Client: An arginine stands out on one strand of my target site, near a hydrophobic patch and an acidic helix. The target is a DUF6482 family protein from Dongshaea marina, possibly just one domain.

Target sequence: MQLSQFLNWADHGGHPPCYLMRCAEGLGYALEVEVHHHIEPVIDKKGTPYRFDSLDQAEHFLKKHGIHKAELILSLPYDEMVGEAIQQGEGQQTIPLQF

Starting minibinder: SMEDLMYIAKEVEKAVPGVKVTVSDDEPFVIFRFEKEKDGYIYAALLFFENDEYQVILWRVGSDTSKIPKTKDIEEALSIIVKYLN

Predicted starting complex, target first:
Amino acid sequence: MQLSQFLNWADHGGHPPCYLMRCAEGLGYALEVEVHHHIEPVIDKKGTPYRFDSLDQAEHFLKKHGIHKAELILSLPYDEMVGEAIQQGEGQQTIPLQF
Amino acid sequence: SMEDLMYIAKEVEKAVPGVKVTVSDDEPFVIFRFEKEKDGYIYAALLFFENDEYQVILWRVGSDTSKIPKTKDIEEALSIIVKYLN
């Protein structure tokens, strides 16, 4: 979803279901939204995922647009027992944020 | 700092009997998760350092509500977590 479309939805009394994905390699938190029962990234005009440098920055931005909750998505800890790689979707934790 | 986060986590382990501690170390981001079972519920806390503050996320597992206190004070962050989990 384009950022402009997301903001139009949020600013006109919509309640976009928001997710904040913690990115690897110090890339902060990516904004995602649920549309038609799937989660997709919010992207800028260049097609780049819209990201925040901190959780505070993300919360401040969302609050400015009337959004007071999101789900934080984190990877689970690596399983020590067999050295099994955590697969995407199996190792994710979802934490409710309210701000 | 990482050393300060580890200090807080070690002090939580001492102060909260039966706490489960896990860590997600994805440099430069480190998040500690604490879980304590109490009265049939699991209470959880996340601890990390971001934007020059210790940030703590507190919730009961299965609830849709949370609290997100922040502080620059190591001992305040420790007290917040211990009070919530005990």
């Amino acid at each position: 979803m384009q950022l402009s479309q997301f903001l139009n939805w949020a600013d006109h009394g919509g309640h976009p279901p928001c997710y904040l994905m913690r990115c690897a390699e110090g890339l902060g938190y990516a904004l995602e939204v649920e549309v038609h029962h799937h989660i997709e990234p919010v992207i800028d005009k260049k097609g780049t995922p819209y990201r925040f440098d901190s959780l505070d920055q993300a919360e401040h931005f969302l609050k400015k647009h009337g959004i007071h909750k999101a789900e934080l998505i984190l990877s689970l800890p690596y399983d020590e027992m067999v050295g099994e790689a955590i697969q995407q979707g199996e190792g994710q934790q979802t934490i409710p944020l309210q701000f | 700092s990482m050393e300060d986060l580890m200090y807080i986590a070690k002090e939580v382990e001492k102060a909260v009997p039966g706490v489960k501690v896990t860590v997600s170390d994805d440099e430069p981001f480190v998040i500690f998760r604490f879980e304590k079972e109490k009265d049939g519920y699991i209470y959880a806390a996340l601890l990390f350092f971001e934007n020059d503050e210790y940030q703590v996320i507190l919730w009961r597992v299965g609830s849709d509500t949370s609290k997100i206190p922040k502080t620059k004070d190591i001992e305040e962050a420790l007290s917040i977590i211990v009070k919530y989990l005990n």

Consultant: That is the target's Arg22, which the binder meets with its sheet and loops. All structures and binding effects here are computed, with no experimental measurement behind them. Each variant makes swaps in the template, the best binder so far, and is compared with it.

Client: What does E27G/R33Y/S66G do?

Consultant: The predicted effect is strongly negative, with no reliable placement on the target. In the template, strand residue Arg33 hydrogen-bonds to target Gln93, loop residue Ser66 bonds to the backbone of target Pro96 and Gln98, and Glu27 makes little contact. Losing those bonds may matter, but the swaps cannot be separated.

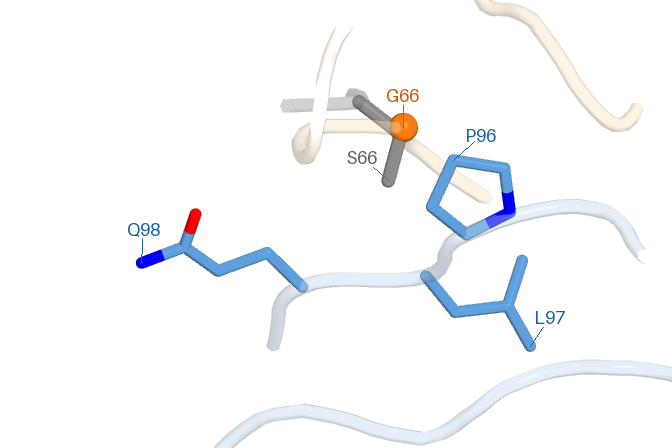
S66G beside target Pro96, Leu97 and Gln98, with the old side chain gray, the new orange and target residues blue. Dashes in these pictures mark polar contacts in a single prediction; the description keeps to bonds found in a majority of the models.

Client: And E27Y/F29L/E50M?

Consultant: It scores far below the template and has no trustworthy pose. Binder Glu50, on a strand, hydrogen-bonds to target Tyr29 and the Leu55 backbone, which methionine is poorly suited to do. Leucine also removes the loop ring lying against target Arg22. Either could contribute.

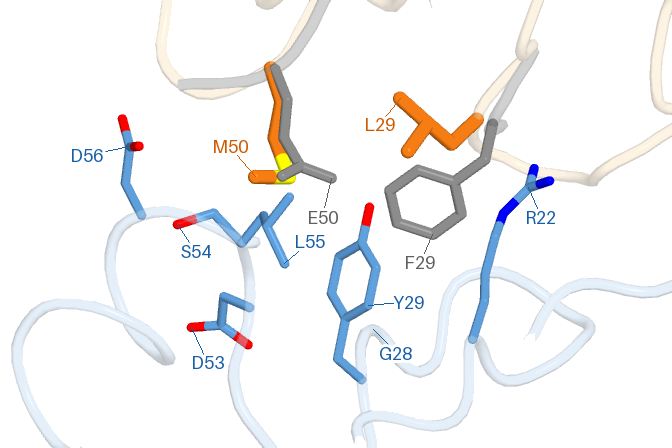
E50M and F29L laid onto the template's pose, near target Arg22, Tyr29 and Leu55.

Client: What about E50Y/W59I/T65L?

Consultant: This is predicted to be very harmful, leaving the pose uncertain. The binder gives up both the Glu50 carboxylate and the broad Trp59 ring covering target Ile95 and Pro96. Thr65 only grazes the target.

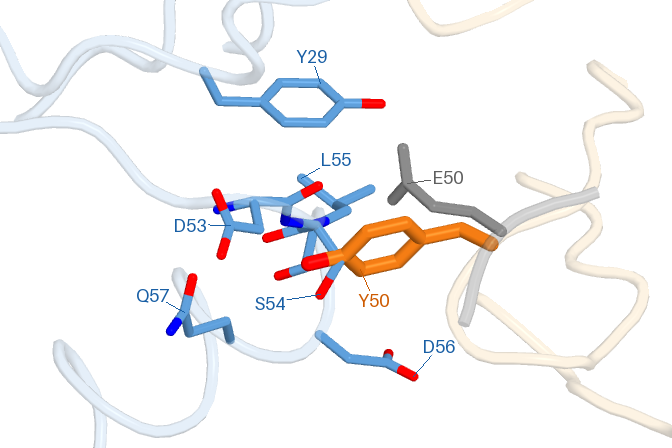
E50Y laid onto the template's pose, near target Tyr29, Ser54 and Leu55.

Client: How does P28Y fare?

Consultant: It is predicted to be beneficial and becomes the template. The loop proline touches target Gly26, while tyrosine also reaches Glu25. Binder Glu50 gains a salt bridge to target Arg22, although binder Asp26 leaves target Ala24. The larger ring may help, or the loop may settle better without proline.

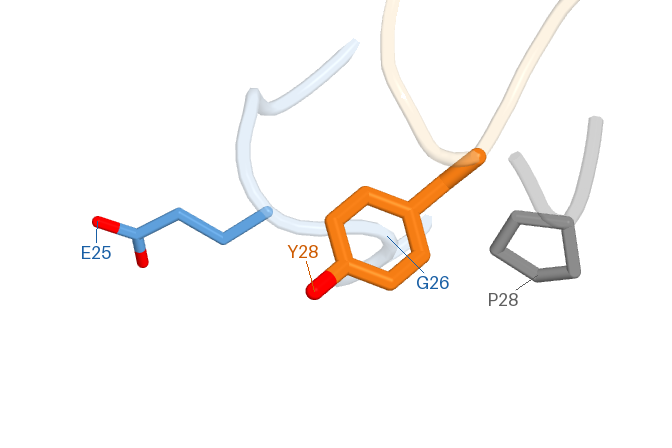
P28Y beside target Glu25 and Gly26.

Client: And W59Y?

Consultant: The predicted effect is negative. Tyrosine on this strand still contacts target Ile95 and Pro96, but other contacts disappear, including binder Arg33's hydrogen bond to target Gln93. Perhaps the larger tryptophan seats the sheet better.

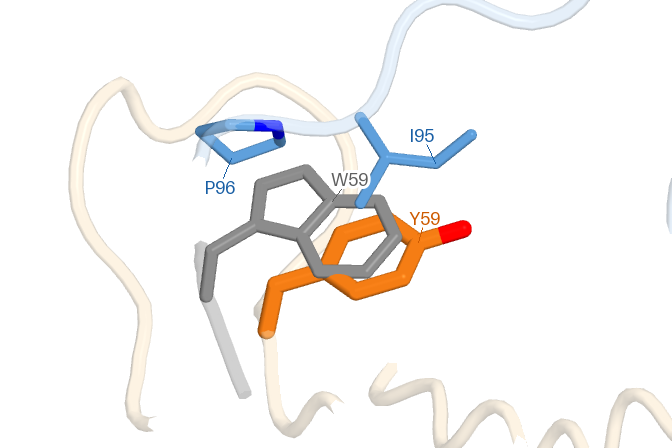
W59Y beside target Ile95 and Pro96.

Client: What happens with T22S/D25S/D26H?

Consultant: It is predicted to be neutral, so the template stays. Loop residue His26 trades aspartate's contact with target Leu76 for a backbone hydrogen bond to Ala24. Binder position 22 loosens against target Asp79 and Glu80, and position 25 remains peripheral. Gains and losses may cancel.

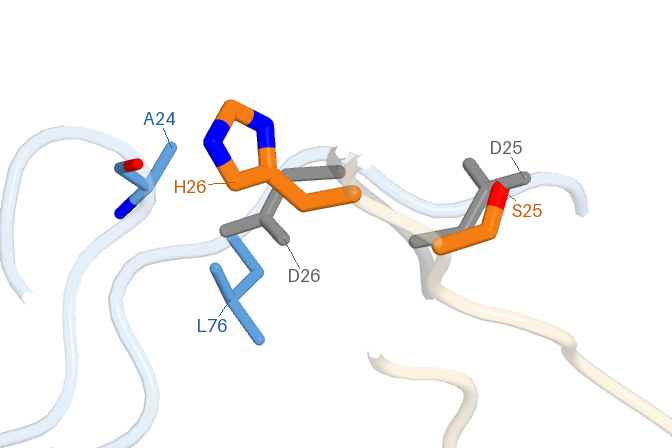
D26H and D25S near target Ala24 and Leu76.

Client: And Y28G/W59Y/S66G?

Consultant: It scores far below the template, without a dependable pose. It repeats the unfavorable tryptophan swap, strips the ring from target Glu25 and Gly26, and removes the hydroxyl facing the target backbone at Pro96 and Gln98. Each glycine's share is unknown.

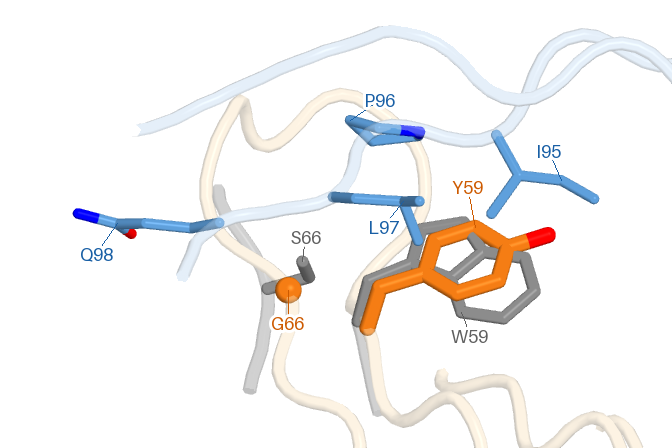
S66G and W59Y along target Ile95 to Gln98.

Client: What about E50W alone?

Consultant: That is predicted to be severely deleterious, and no convincing pose emerges. Glutamate pairs with target Arg22 and accepts hydrogen bonds from Tyr29 and the Leu55 backbone. Bulky, uncharged tryptophan cannot take over, which suggests this polar spot needs a compact acceptor.

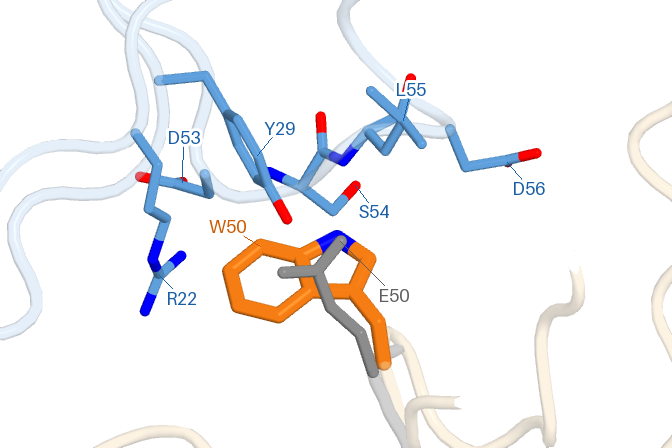
E50W laid onto the template's pose, among target Arg22, Tyr29 and Leu55.

Client: How does L46F compare?

Consultant: Its predicted effect is strongly negative. Phenylalanine on this strand still touches target Ile95, but binder Ile57 loses target Leu97, binder Trp59 loses target Ile95, and binder Ser66 loses its bond to target Pro96. New salt bridges from binder Lys67 to target Asp56 and Glu59 do not compensate. The ring probably pushes neighboring contacts apart.

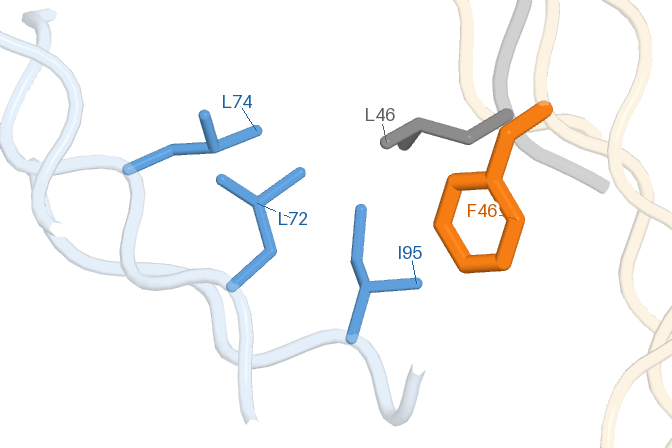
L46F beside target Leu72, Leu74 and Ile95.

Client: And Y28V/F32I/E50M?

Consultant: It is predicted to be very harmful, with no reliable pose. The binder loses the rings touching target Glu25, Gly26 and Met81. It again lacks the Glu50 carboxylate, a plausible cause, though not isolated here.

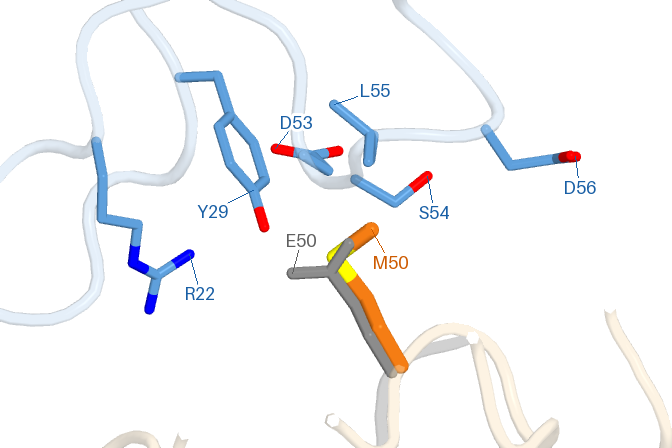
E50M laid onto the template's pose, near target Arg22, Tyr29 and Leu55.

Client: What does V23T/L46K/S63Y give?

Consultant: It scores far below the template, and its placement is unresolved. Lysine puts a charge where leucine meets hydrophobic target Ile95, which is probably costly. However, threonine also makes the side chain against target Met81 more polar, and tyrosine adds bulk near target Pro96.

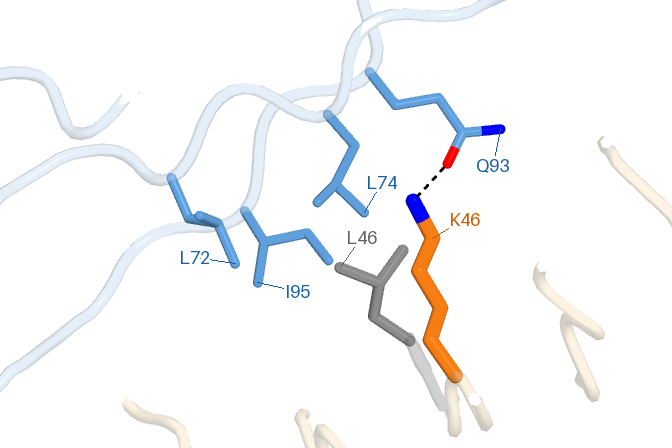
L46K near target Leu72, Leu74 and Ile95.

Client: And Y28G/T65V/K70R?

Consultant: The predicted effect is positive, and all these swaps enter the template. Loop residue Arg70 keeps lysine's salt bridges to target Asp56 and Glu59, while Val65 eases away from target Gln98. Gly28 has no lasting contact, but binder Ser24 and Asp26 gain hydrogen bonds to the target backbone at Pro77 and Glu25. A more flexible loop may allow that, though no single swap can be credited.

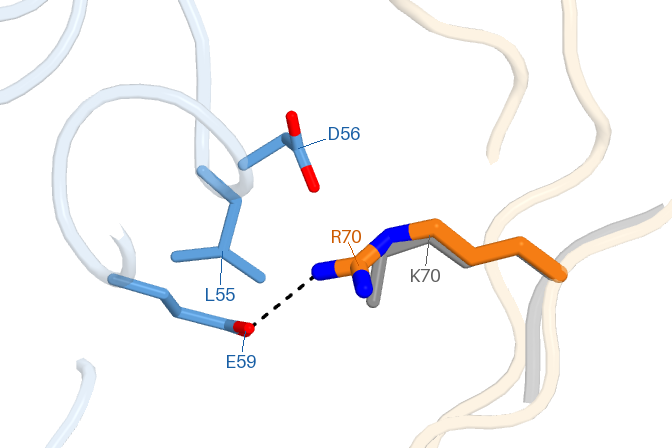
K70R beside target Leu55, Asp56 and Glu59.

Client: What about I31G?

Consultant: It is predicted to be deleterious, and the binder shifts to a different pose. Isoleucine rests against target Leu74, whereas glycine merely brushes Gln5. This strand position seems to need a side chain to hold its place.

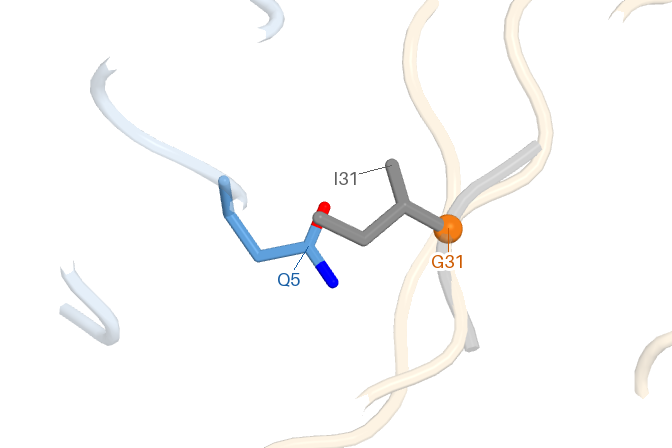
I31G near target Gln5, with the old binder laid onto the new pose.

Client: And G28Y/I31H/E53R?

Consultant: This is predicted to be helpful and becomes the template. Binder Tyr28 regains target Glu25 and Gly26, and its backbone hydrogen-bonds to target Arg22. His31 keeps the contact with target Leu74. On its strand, Arg53 forms a salt bridge to target Asp56, where glutamate had no lasting partner. Some contacts along target Leu76 to Tyr78 go. The charge reversal suits the acidic helix, but its own contribution is not isolated.

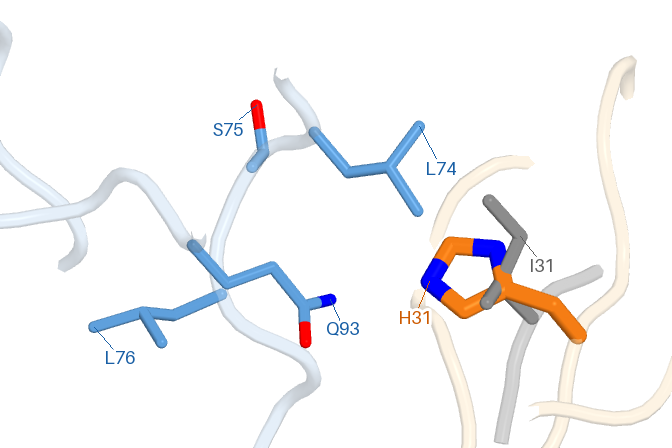
I31H near target Leu74, Ser75, Leu76 and Gln93.

Client: How about V23I/S66T/R70K?

Consultant: It scores below the template. Binder position 23 remains marginal, and Lys70 keeps the salt bridges to target Asp56 and Glu59. Thr66 still bonds to target Pro96 but loses serine's bonds to Gln98, the most evident candidate for the drop.

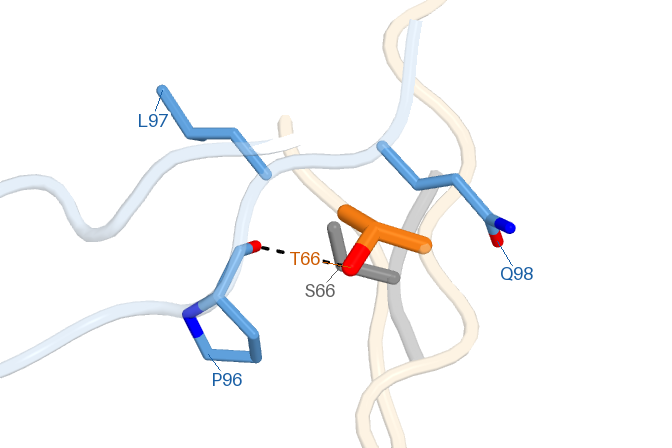
S66T beside target Pro96, Leu97 and Gln98.

Client: And T22W?

Consultant: It is predicted to be harmless but no better, so the template stays. Threonine on this strand touches target Pro77, and tryptophan extends to Tyr78, Asp79 and Ile86. Extra contact with that loop apparently adds little.

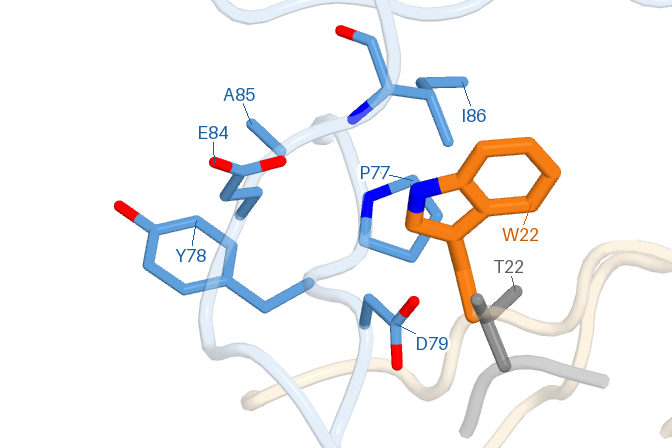
T22W beside target Pro77, Tyr78, Asp79 and Ile86.

Client: What about V23I/L46Y/V65L?

Consultant: The predicted effect is strongly negative, with no credible pose. Binder Val23 and Val65 hardly reach the target, while Leu46 sits against target Leu74 and Ile95. Tyrosine may crowd that patch, as phenylalanine seems to.

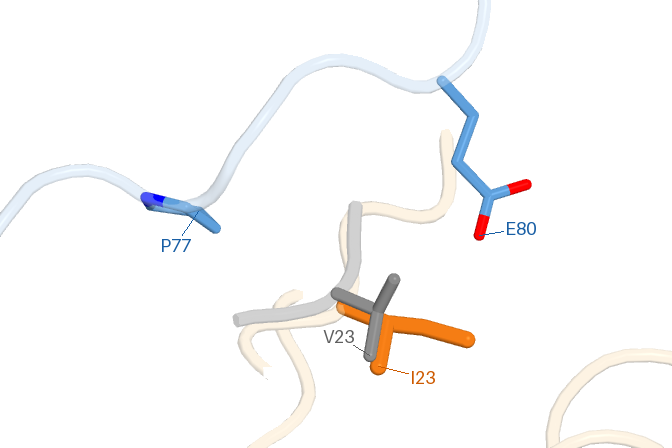
V23I laid onto the template's pose, near target Pro77 and Glu80.

Client: Which design comes out best?

Consultant: The one carrying P28Y/I31H/E53R/T65V/K70R. It scores far above the start, and its predicted interface is confident.

Final sequence: SMEDLMYIAKEVEKAVPGVKVTVSDDEYFVHFRFEKEKDGYIYAALLFFENDRYQVILWRVGSDVSKIPRTKDIEEALSIIVKYLN

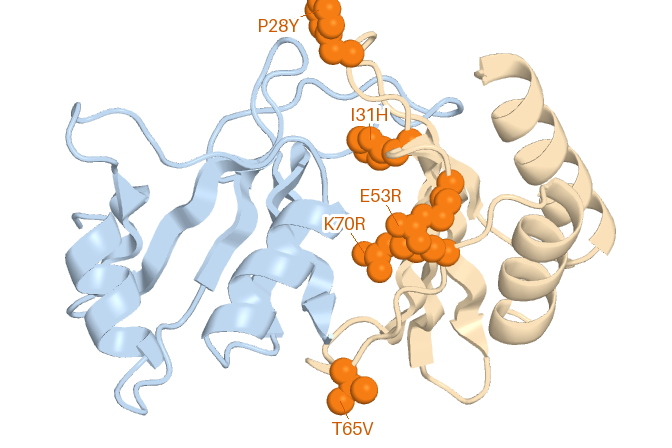
The final complex, with the target pale blue, the binder pale orange and side chains that differ from the start as orange spheres.

Client: So what does this target want from a binder?

Consultant: The predictions favor Glu50 facing target Arg22, Tyr29 and the Leu55 backbone. Over target Leu74, Ile95 and Pro96, they favor a moderately sized aliphatic Leu46, a broad Trp59, and a side chain such as isoleucine or histidine at binder position 31. Less certainly, since the evidence comes from combined swaps, they favor small, polar Ser66 along the target backbone at Pro96 and Gln98, and positive charges at binder positions 53 and 70 for the acidic helix. Binder position 28 accommodates tyrosine or glycine, depending on the accompanying swaps.

They disfavor replacing the binder's Glu50 with a large uncharged residue, putting a ring or probably a charge at 46, shrinking Trp59, or leaving glycine at 31.